Engineer: The target is the DUF6794 domain-containing protein from Monoglobus pectinilyticus: MNLYSEIENIFPTLESLFSEKDLLKFKNTRIIDLYRYHFGLGTWIRNNLIYPKDSVLCDLFIENGIEQPDDMSSFIIKLFHYYVWNKI

The starting nanobody, numbered sequentially along its chain, is: EVQLVESGGGLVQAGESLRLSCAASGSIASRYVMGWYRQPPGKQREGVAAITSSGNTYYAESVKGRFAISKANAKNTVYLQMNSLRPEDTAVYYCKVVQNRQRYWGQGTQVTVSS

Predicted complex (target, then binder):
Amino acid sequence: MNLYSEIENIFPTLESLFSEKDLLKFKNTRIIDLYRYHFGLGTWIRNNLIYPKDSVLCDLFIENGIEQPDDMSSFIIKLFHYYVWNKI
Amino acid sequence: EVQLVESGGGLVQAGESLRLSCAASGSIASRYVMGWYRQPPGKQREGVAAITSSGNTYYAESVKGRFAISKANAKNTVYLQMNSLRPEDTAVYYCKVVQNRQRYWGQGTQVTVSS
């Protein structure tokens, strides 16, 4: 099971958390400003995808050397931002 | 087993600074993510800052550039330097640690910023 493919599988779910307006705002956020989502989207990601017991995604992150939940959500947000940018 | 004790809160005027401390049991600060959260009067608890075991830091947009999270692993203590304080920063500030996917909270310290 590949970490990146598991992250890609959650992108439709993450997208559904946004209104069209908020998704456009997220898309237009500079990469260096993505930290601003840490306690919004990032909190949702940690509570729903990382902290639950027996999370496969959490286990995959650990296997790939990313052991801290806040770094896991930061990584997901960066990849999701790239996904949103490449989706027309 | 997990013990977190906040200190450093108080009453200050707008524009002043405070430094909060969170003393943790054991070697928690060197091994786990620690953070600061706050609960303003009549509002839900919100995230302020977090620091990972490797030293990566995260900030809420409302405090970025004014607050700085740091830690002293030898003292097993996490700090929040709060500069340029404003009345909207008034809240009970809580220390948090995430150990083994479980969240633990301190009892909180009151910060009141008068205009």

Analyst: Every structure and binding outcome here is a computed prediction, and none is an assay result.

Engineer: Does changing the binder's Tyr58 to Phe, in CDR2, compromise binding relative to the starting design, our template?

Analyst: Yes, it is predicted to. Tyr58 rests against the target's His38, Asp70 and Ser74 and hydrogen-bonds to Asp71. Phe keeps the ring but lacks the hydroxyl, which may be the problem, though the variant has no reliable pose to check.

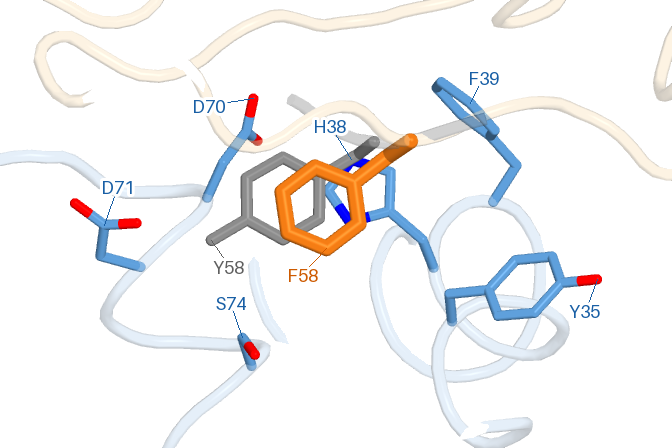
Tyr58 to Phe near the target's His38, Asp70, Asp71 and Ser74, with the old side chain gray, the new one orange and target residues blue. In every panel, a dashed line is a polar contact in that particular model; a bond that most other predictions lack is treated as absent in the text.

Engineer: If the binder carried Arg101 to Trp, in CDR3, would it bind more strongly?

Analyst: No, predicted binding weakens instead. Arg101 lies against the target's Cys58 and forms a salt bridge with Asp59. Trp offers bulk but no charge, so that bridge is presumably lost. Where this variant sits is uncertain.

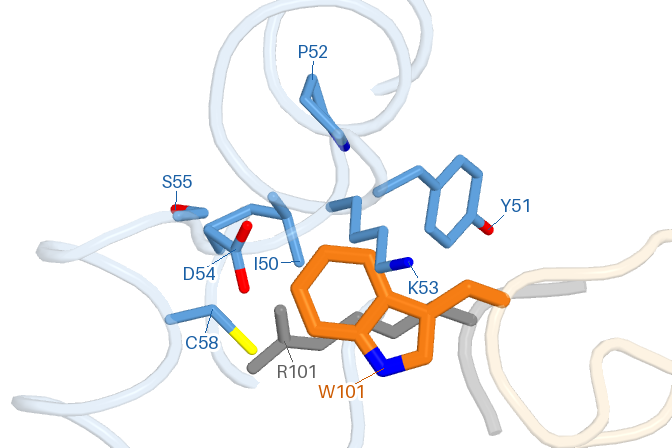
Arg101 to Trp, laid onto the template's pose near the target's Tyr51, Pro52 and Cys58.

Engineer: Is a variant with Ser53 to Tyr in CDR2 and Lys96 to Trp in CDR3 a weaker or stronger partner?

Analyst: Weaker, the predictions suggest. Ser53 hydrogen-bonds to the target's Gln68, while Lys96 only grazes its Tyr51. The large rings may crowd the interface, but no dependable pose emerges, and neither change can be blamed alone.

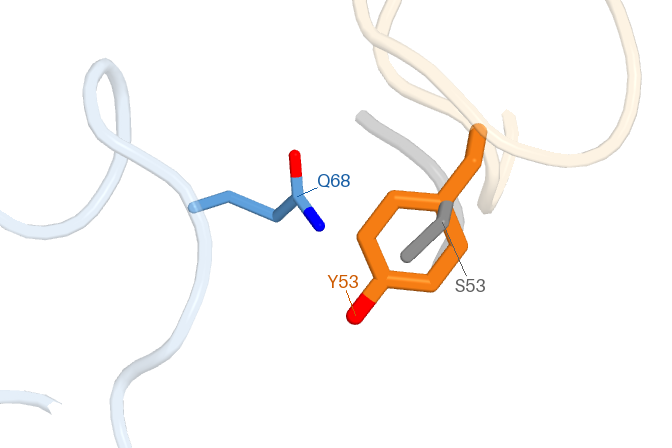
Ser53 to Tyr beside the target's Gln68.

Engineer: Is Val98 to Gly, in CDR3, bad news for binding?

Analyst: Yes, it is predicted to hurt. Val98 leans on the target's Tyr51. Gly has no side chain to cover that ring and may also loosen the loop, though the variant cannot be placed with confidence.

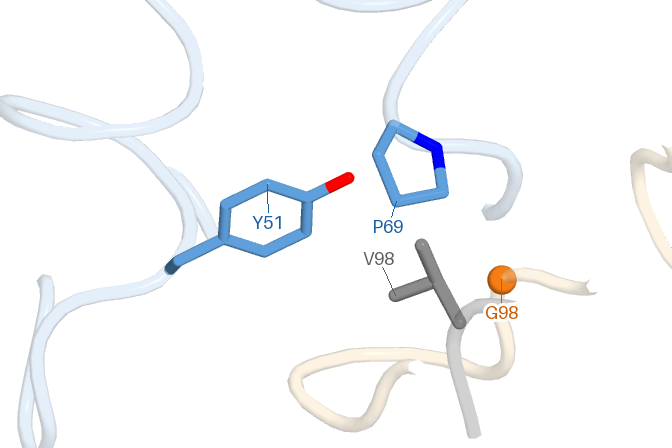
Val98 to Gly near the target's Tyr51 and Pro69.

Engineer: What's the verdict on Arg103 to Leu, also in CDR3?

Analyst: Favourable: predicted binding improves. Arg103 hydrogen-bonds to the target's Asn47 and packs against Tyr51. Leu gives up the bond but keeps the packing, while the binder's Arg101 gains contact with the target's Tyr51 and a hydrogen bond to the Pro52 backbone. A nonpolar neighbour seems to suit that ring. This variant becomes the template.

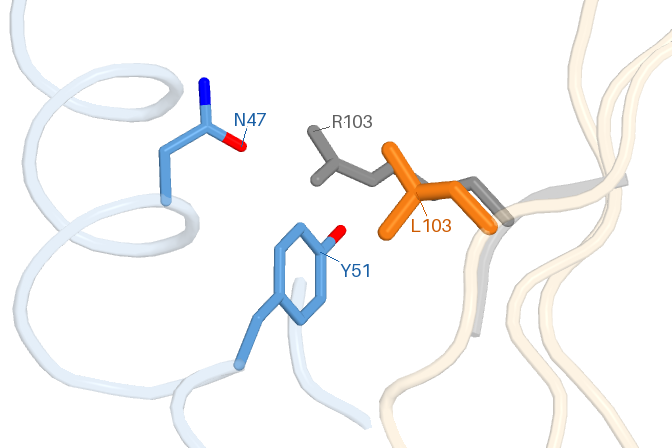
Arg103 to Leu beside the target's Asn47 and Tyr51.

Engineer: Take Ala29 to Ser in CDR1 with Asn56 to Arg in CDR2: stronger binder, weaker binder, or no change?

Analyst: A much weaker binder, as computed. Ala29 makes no lasting contact, whereas Asn56 hydrogen-bonds to the target's Asp71. Arg could pair with an aspartate in principle, but may be too long here. With paired changes and no trustworthy pose, the cause stays open.

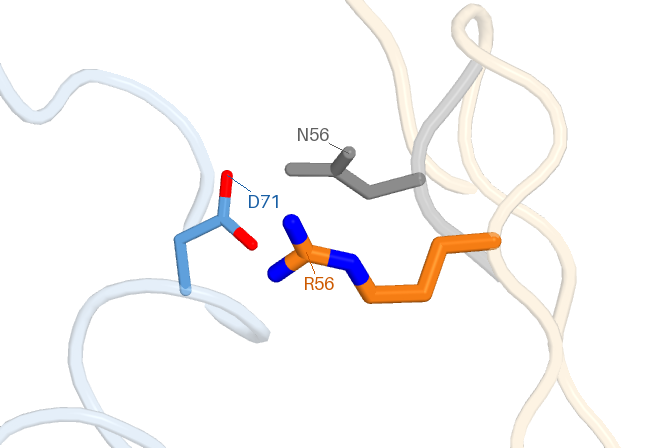
Asn56 to Arg beside the target's Asp71.

Engineer: Does Val98 to Tyr compromise binding relative to the template?

Analyst: No, it is a large predicted improvement. Val reaches only the target's Tyr51; Tyr also covers Pro69 and makes a backbone hydrogen bond to Gln68. Aromatic rings pack well against tyrosine and proline, which probably helps.

The surrounding contacts shift too. The binder's Tyr32, Tyr58 and Arg101 gain packing on the target's Gln68, Tyr35 and Ile62, respectively. The binder's Thr52 and Ser53 let go of the target's Gln68, and Asn56 loses its bond to Asp71. Tyr98 joins Leu103 in the template.

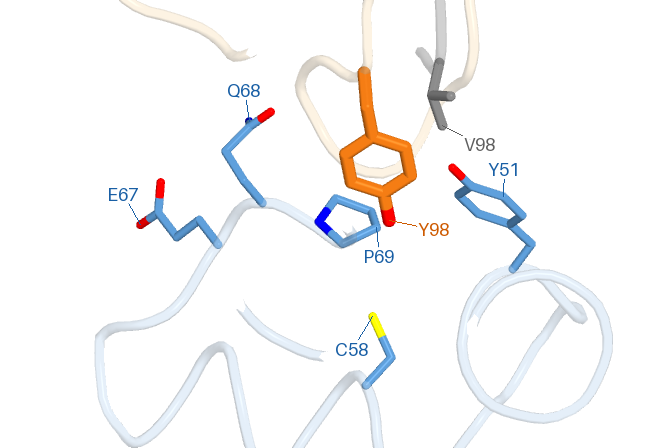
Val98 to Tyr among the target's Tyr51, Gln68 and Pro69.

Engineer: If the binder carried Tyr58 to Gln and Arg101 to Pro, would binding get stronger?

Analyst: No, it is expected to weaken sharply. Tyr58 now meets the target's Tyr35 and His38 and hydrogen-bonds to Ser74, while Arg101 contacts Cys58, Ile62 and Asp59. Gln lacks the ring, and Pro lacks the charge and constrains the backbone. Either could be costly, and no convincing pose is available to tell.

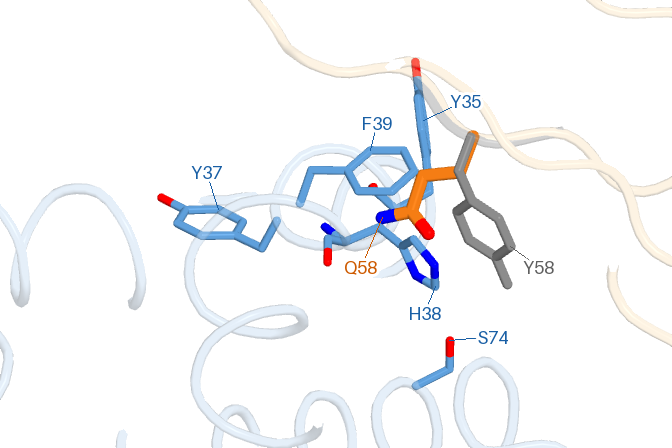
Tyr58 to Gln, laid onto the template's pose near the target's Tyr35, His38 and Ser74.

Engineer: Is the Thr52 to Gly variant, changed in CDR2, a weaker or stronger partner?

Analyst: Weaker, going by the prediction. Thr52 only brushes the target's Asp71, and Gly makes no consistent contact. So small a loss hardly explains the result; perhaps Thr helps hold the loop's shape.

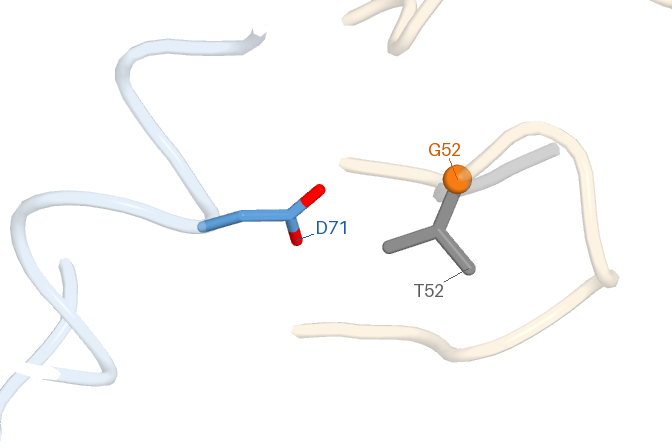
Thr52 to Gly near the target's Asp71.

Engineer: Is Tyr98 to Phe bad news?

Analyst: Yes, very bad news for predicted binding. Phe still covers the target's Tyr51 and Pro69, but the backbone hydrogen bond to Gln68 disappears. The binder's Arg101 also leaves the target's Ile62 and bonds to the Pro52 and Lys53 backbone. Only a hydroxyl has been removed, so it may help seat the loop, though the contacts don't show how.

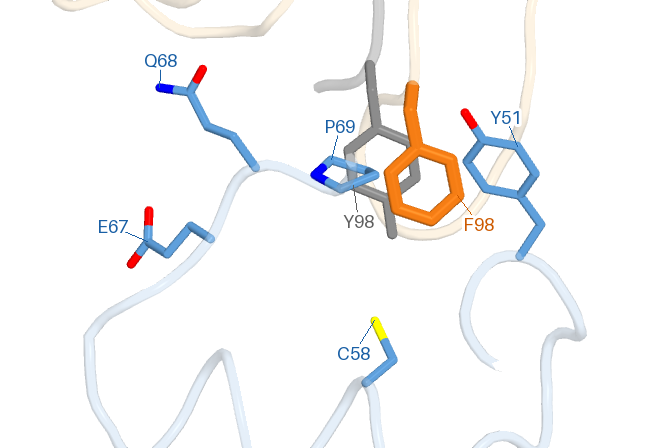
Tyr98 to Phe among the target's Tyr51, Gln68 and Pro69.

Engineer: What's the verdict on Tyr98 to Leu?

Analyst: Unfavourable, with much weaker predicted binding and no reliable pose. Leu has neither the ring that spans the target's Tyr51 and Pro69 nor the hydroxyl. Together with Phe, this suggests that hydrophobic bulk alone is not enough here.

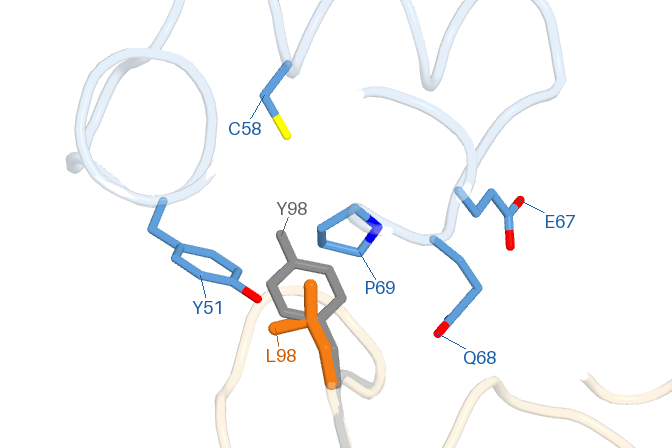
Tyr98 to Leu, laid onto the template's pose near the target's Tyr51, Gln68 and Pro69.

Engineer: Which bin takes Tyr32 to Leu, in CDR1: stronger, weaker, or no change?

Analyst: Weaker, by a wide predicted margin. Tyr32 rests on the target's Gln68, whereas Leu finds no steady partner. The binder's Val33 loses its backbone bond to the target's Gln68 and its packing on Asp70, and Tyr58 leaves Tyr35. The binder's Arg31 gains a salt bridge to the target's Glu67 and Thr52 returns to Gln68, apparently without compensating.

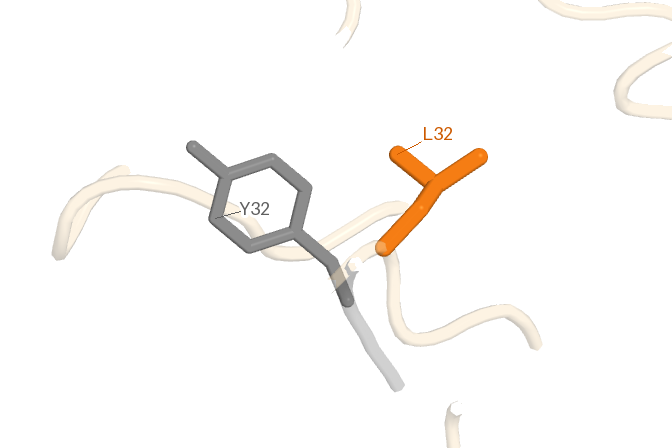
Tyr32 to Leu, with the template laid onto the variant's pose and no target residue close enough to draw.

Engineer: Does Tyr32 to Thr with Leu103 to Met compromise binding?

Analyst: Yes, predicted binding falls. Met keeps Leu's contact with the target's Tyr51, but Thr scarcely reaches Gln68. The binder's Tyr98 loses its backbone bond to that glutamine, and Val33 and Tyr58 leave the target's Asp70 and Tyr35. The binder's Arg31 again pairs with the target's Glu67. The resemblance to the Leu32 variant points toward position 32, though Met may contribute.

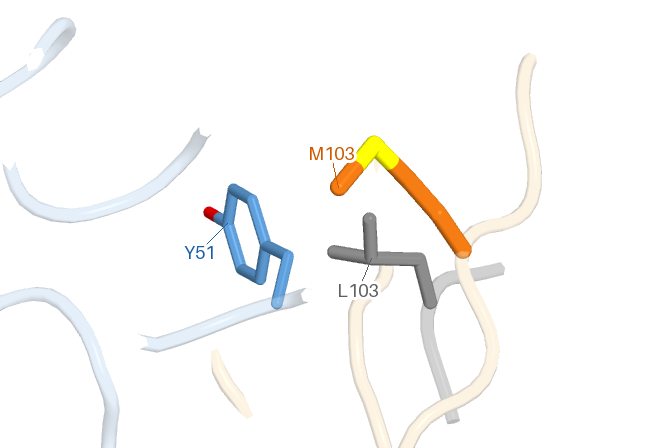
Leu103 to Met beside the target's Tyr51.

Engineer: With Gln102 to Glu and Leu103 to Ile, both in CDR3, would binding get stronger?

Analyst: Yes, it is predicted to strengthen. Gln102 has no stable contact, while the negatively charged Glu forms a salt bridge with the target's Lys53. Ile retains Leu's nonpolar packing on the target's Tyr51. The bridge is a plausible explanation, but neither change is tested alone. Both enter the template.

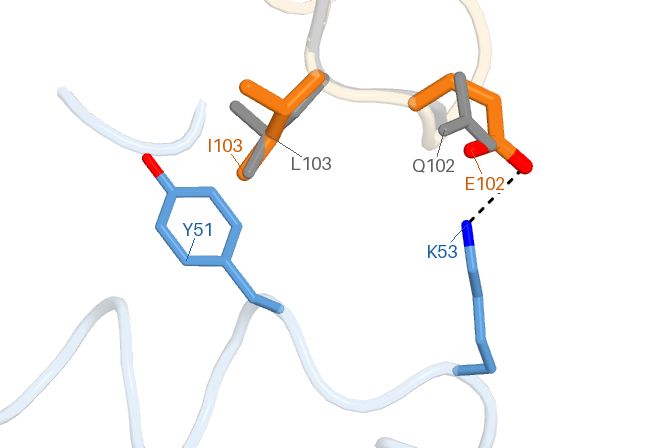
Gln102 to Glu and Leu103 to Ile beside the target's Lys53 and Tyr51.

Engineer: Is the Val33 to Leu variant, changed in CDR1, a weaker or stronger partner?

Analyst: Weaker, as modelled. Both residues pack against the target's Gln68 and Asp70, but Leu loses Val's backbone hydrogen bond to Gln68. The binder's Tyr32 and Tyr98 lose their hold on that glutamine too, despite new contacts from Arg31 and Thr52. The longer side chain may push the backbone out of position.

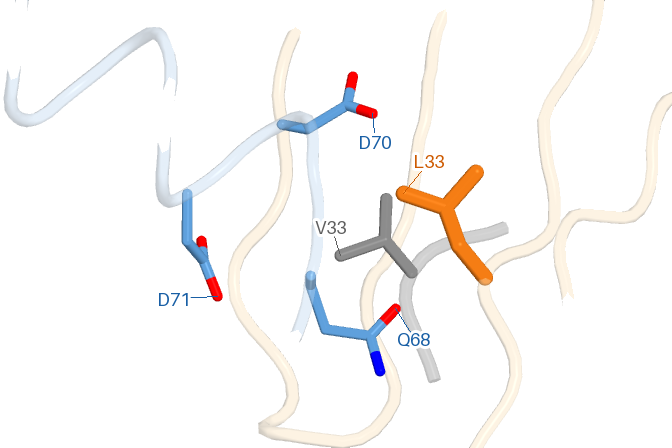
Val33 to Leu near the target's Gln68, Asp70 and Asp71.

Engineer: Is Ala50 to Phe in CDR2, together with Ile103 to Thr, bad news?

Analyst: Yes, predicted binding drops steeply. Ala50 lightly touches the target's His38, Phe39 and Asp70, where a ring may not fit. Thr offers the target's Tyr51 a smaller, more polar surface than Ile does. The pose is uncertain, and the effects cannot be separated.

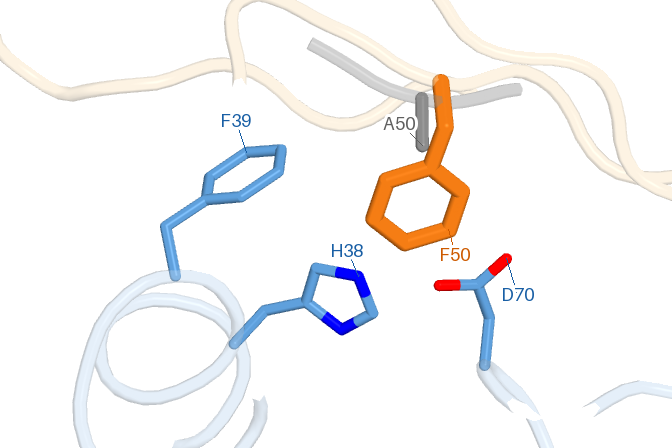
Ala50 to Phe near the target's His38, Phe39 and Asp70.

Engineer: What's the verdict on Arg101 to Gln?

Analyst: Strongly unfavourable for predicted binding. Arg101 packs against the target's Cys58 and Ile62, forms the Asp59 salt bridge and makes a backbone hydrogen bond to Lys53. The shorter, neutral Gln only skims Cys58 and Asp59. Farther off, the binder's Tyr32 contact and Val33 backbone bond with the target's Gln68 are lost. Both reach and charge probably matter.

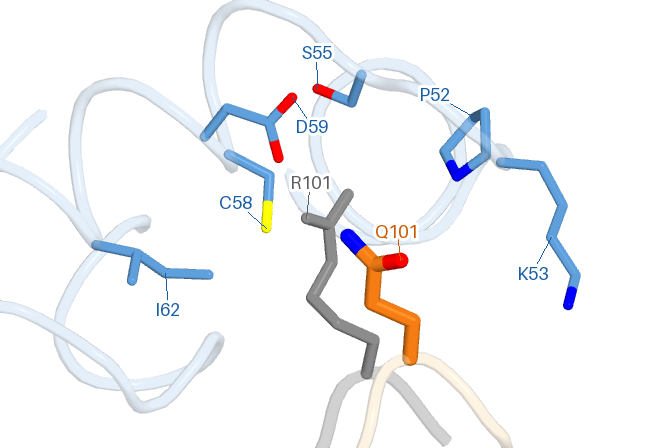
Arg101 to Gln near the target's Lys53, Cys58, Asp59 and Ile62.

Engineer: Which design comes out best overall?

Analyst: The one carrying Val98 to Tyr, Gln102 to Glu and Arg103 to Ile, the last reached by way of Leu. It is predicted to bind far better than the start, with a confidently modelled interface: EVQLVESGGGLVQAGESLRLSCAASGSIASRYVMGWYRQPPGKQREGVAAITSSGNTYYAESVKGRFAISKANAKNTVYLQMNSLRPEDTAVYYCKVYQNREIYWGQGTQVTVSS

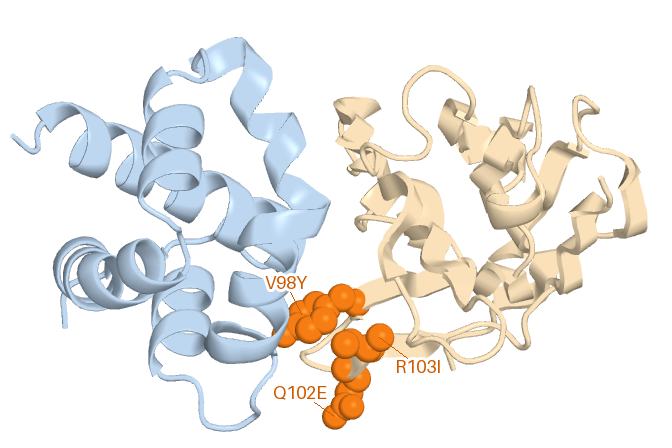
The whole final complex, with the target pale blue, the binder pale orange and side chains that differ from the start as orange spheres.

Engineer: What does this target want from a binder?

Analyst: In CDR3, the predictions favour Tyr98 across the target's Tyr51 and Pro69, and a long, positive Arg101 reaching Asp59. They also favour a nonpolar Leu or Ile at binder position 103 against the target's Tyr51, and probably an acidic residue at 102 facing Lys53.

In CDR1, they favour aromatic Tyr32 and compact Val33 against the target's Gln68, preserving the backbone hydrogen bonds from binder positions 33 and 98. In CDR2, they favour keeping Thr52, and Tyr58 beside the target's Tyr35 and His38. The binder's Tyr37, Glu61, Lys64 and Lys96 also meet the target's Phe39, Arg36, Tyr35 and Tyr51, respectively, though none is changed on its own.

The predictions argue against removing the hydroxyl at binder position 58 or 98, neutralising 101, shrinking 32 or enlarging 33. Bulky replacements at 50, 53, 56 and 96 look risky, but that evidence comes only from paired changes.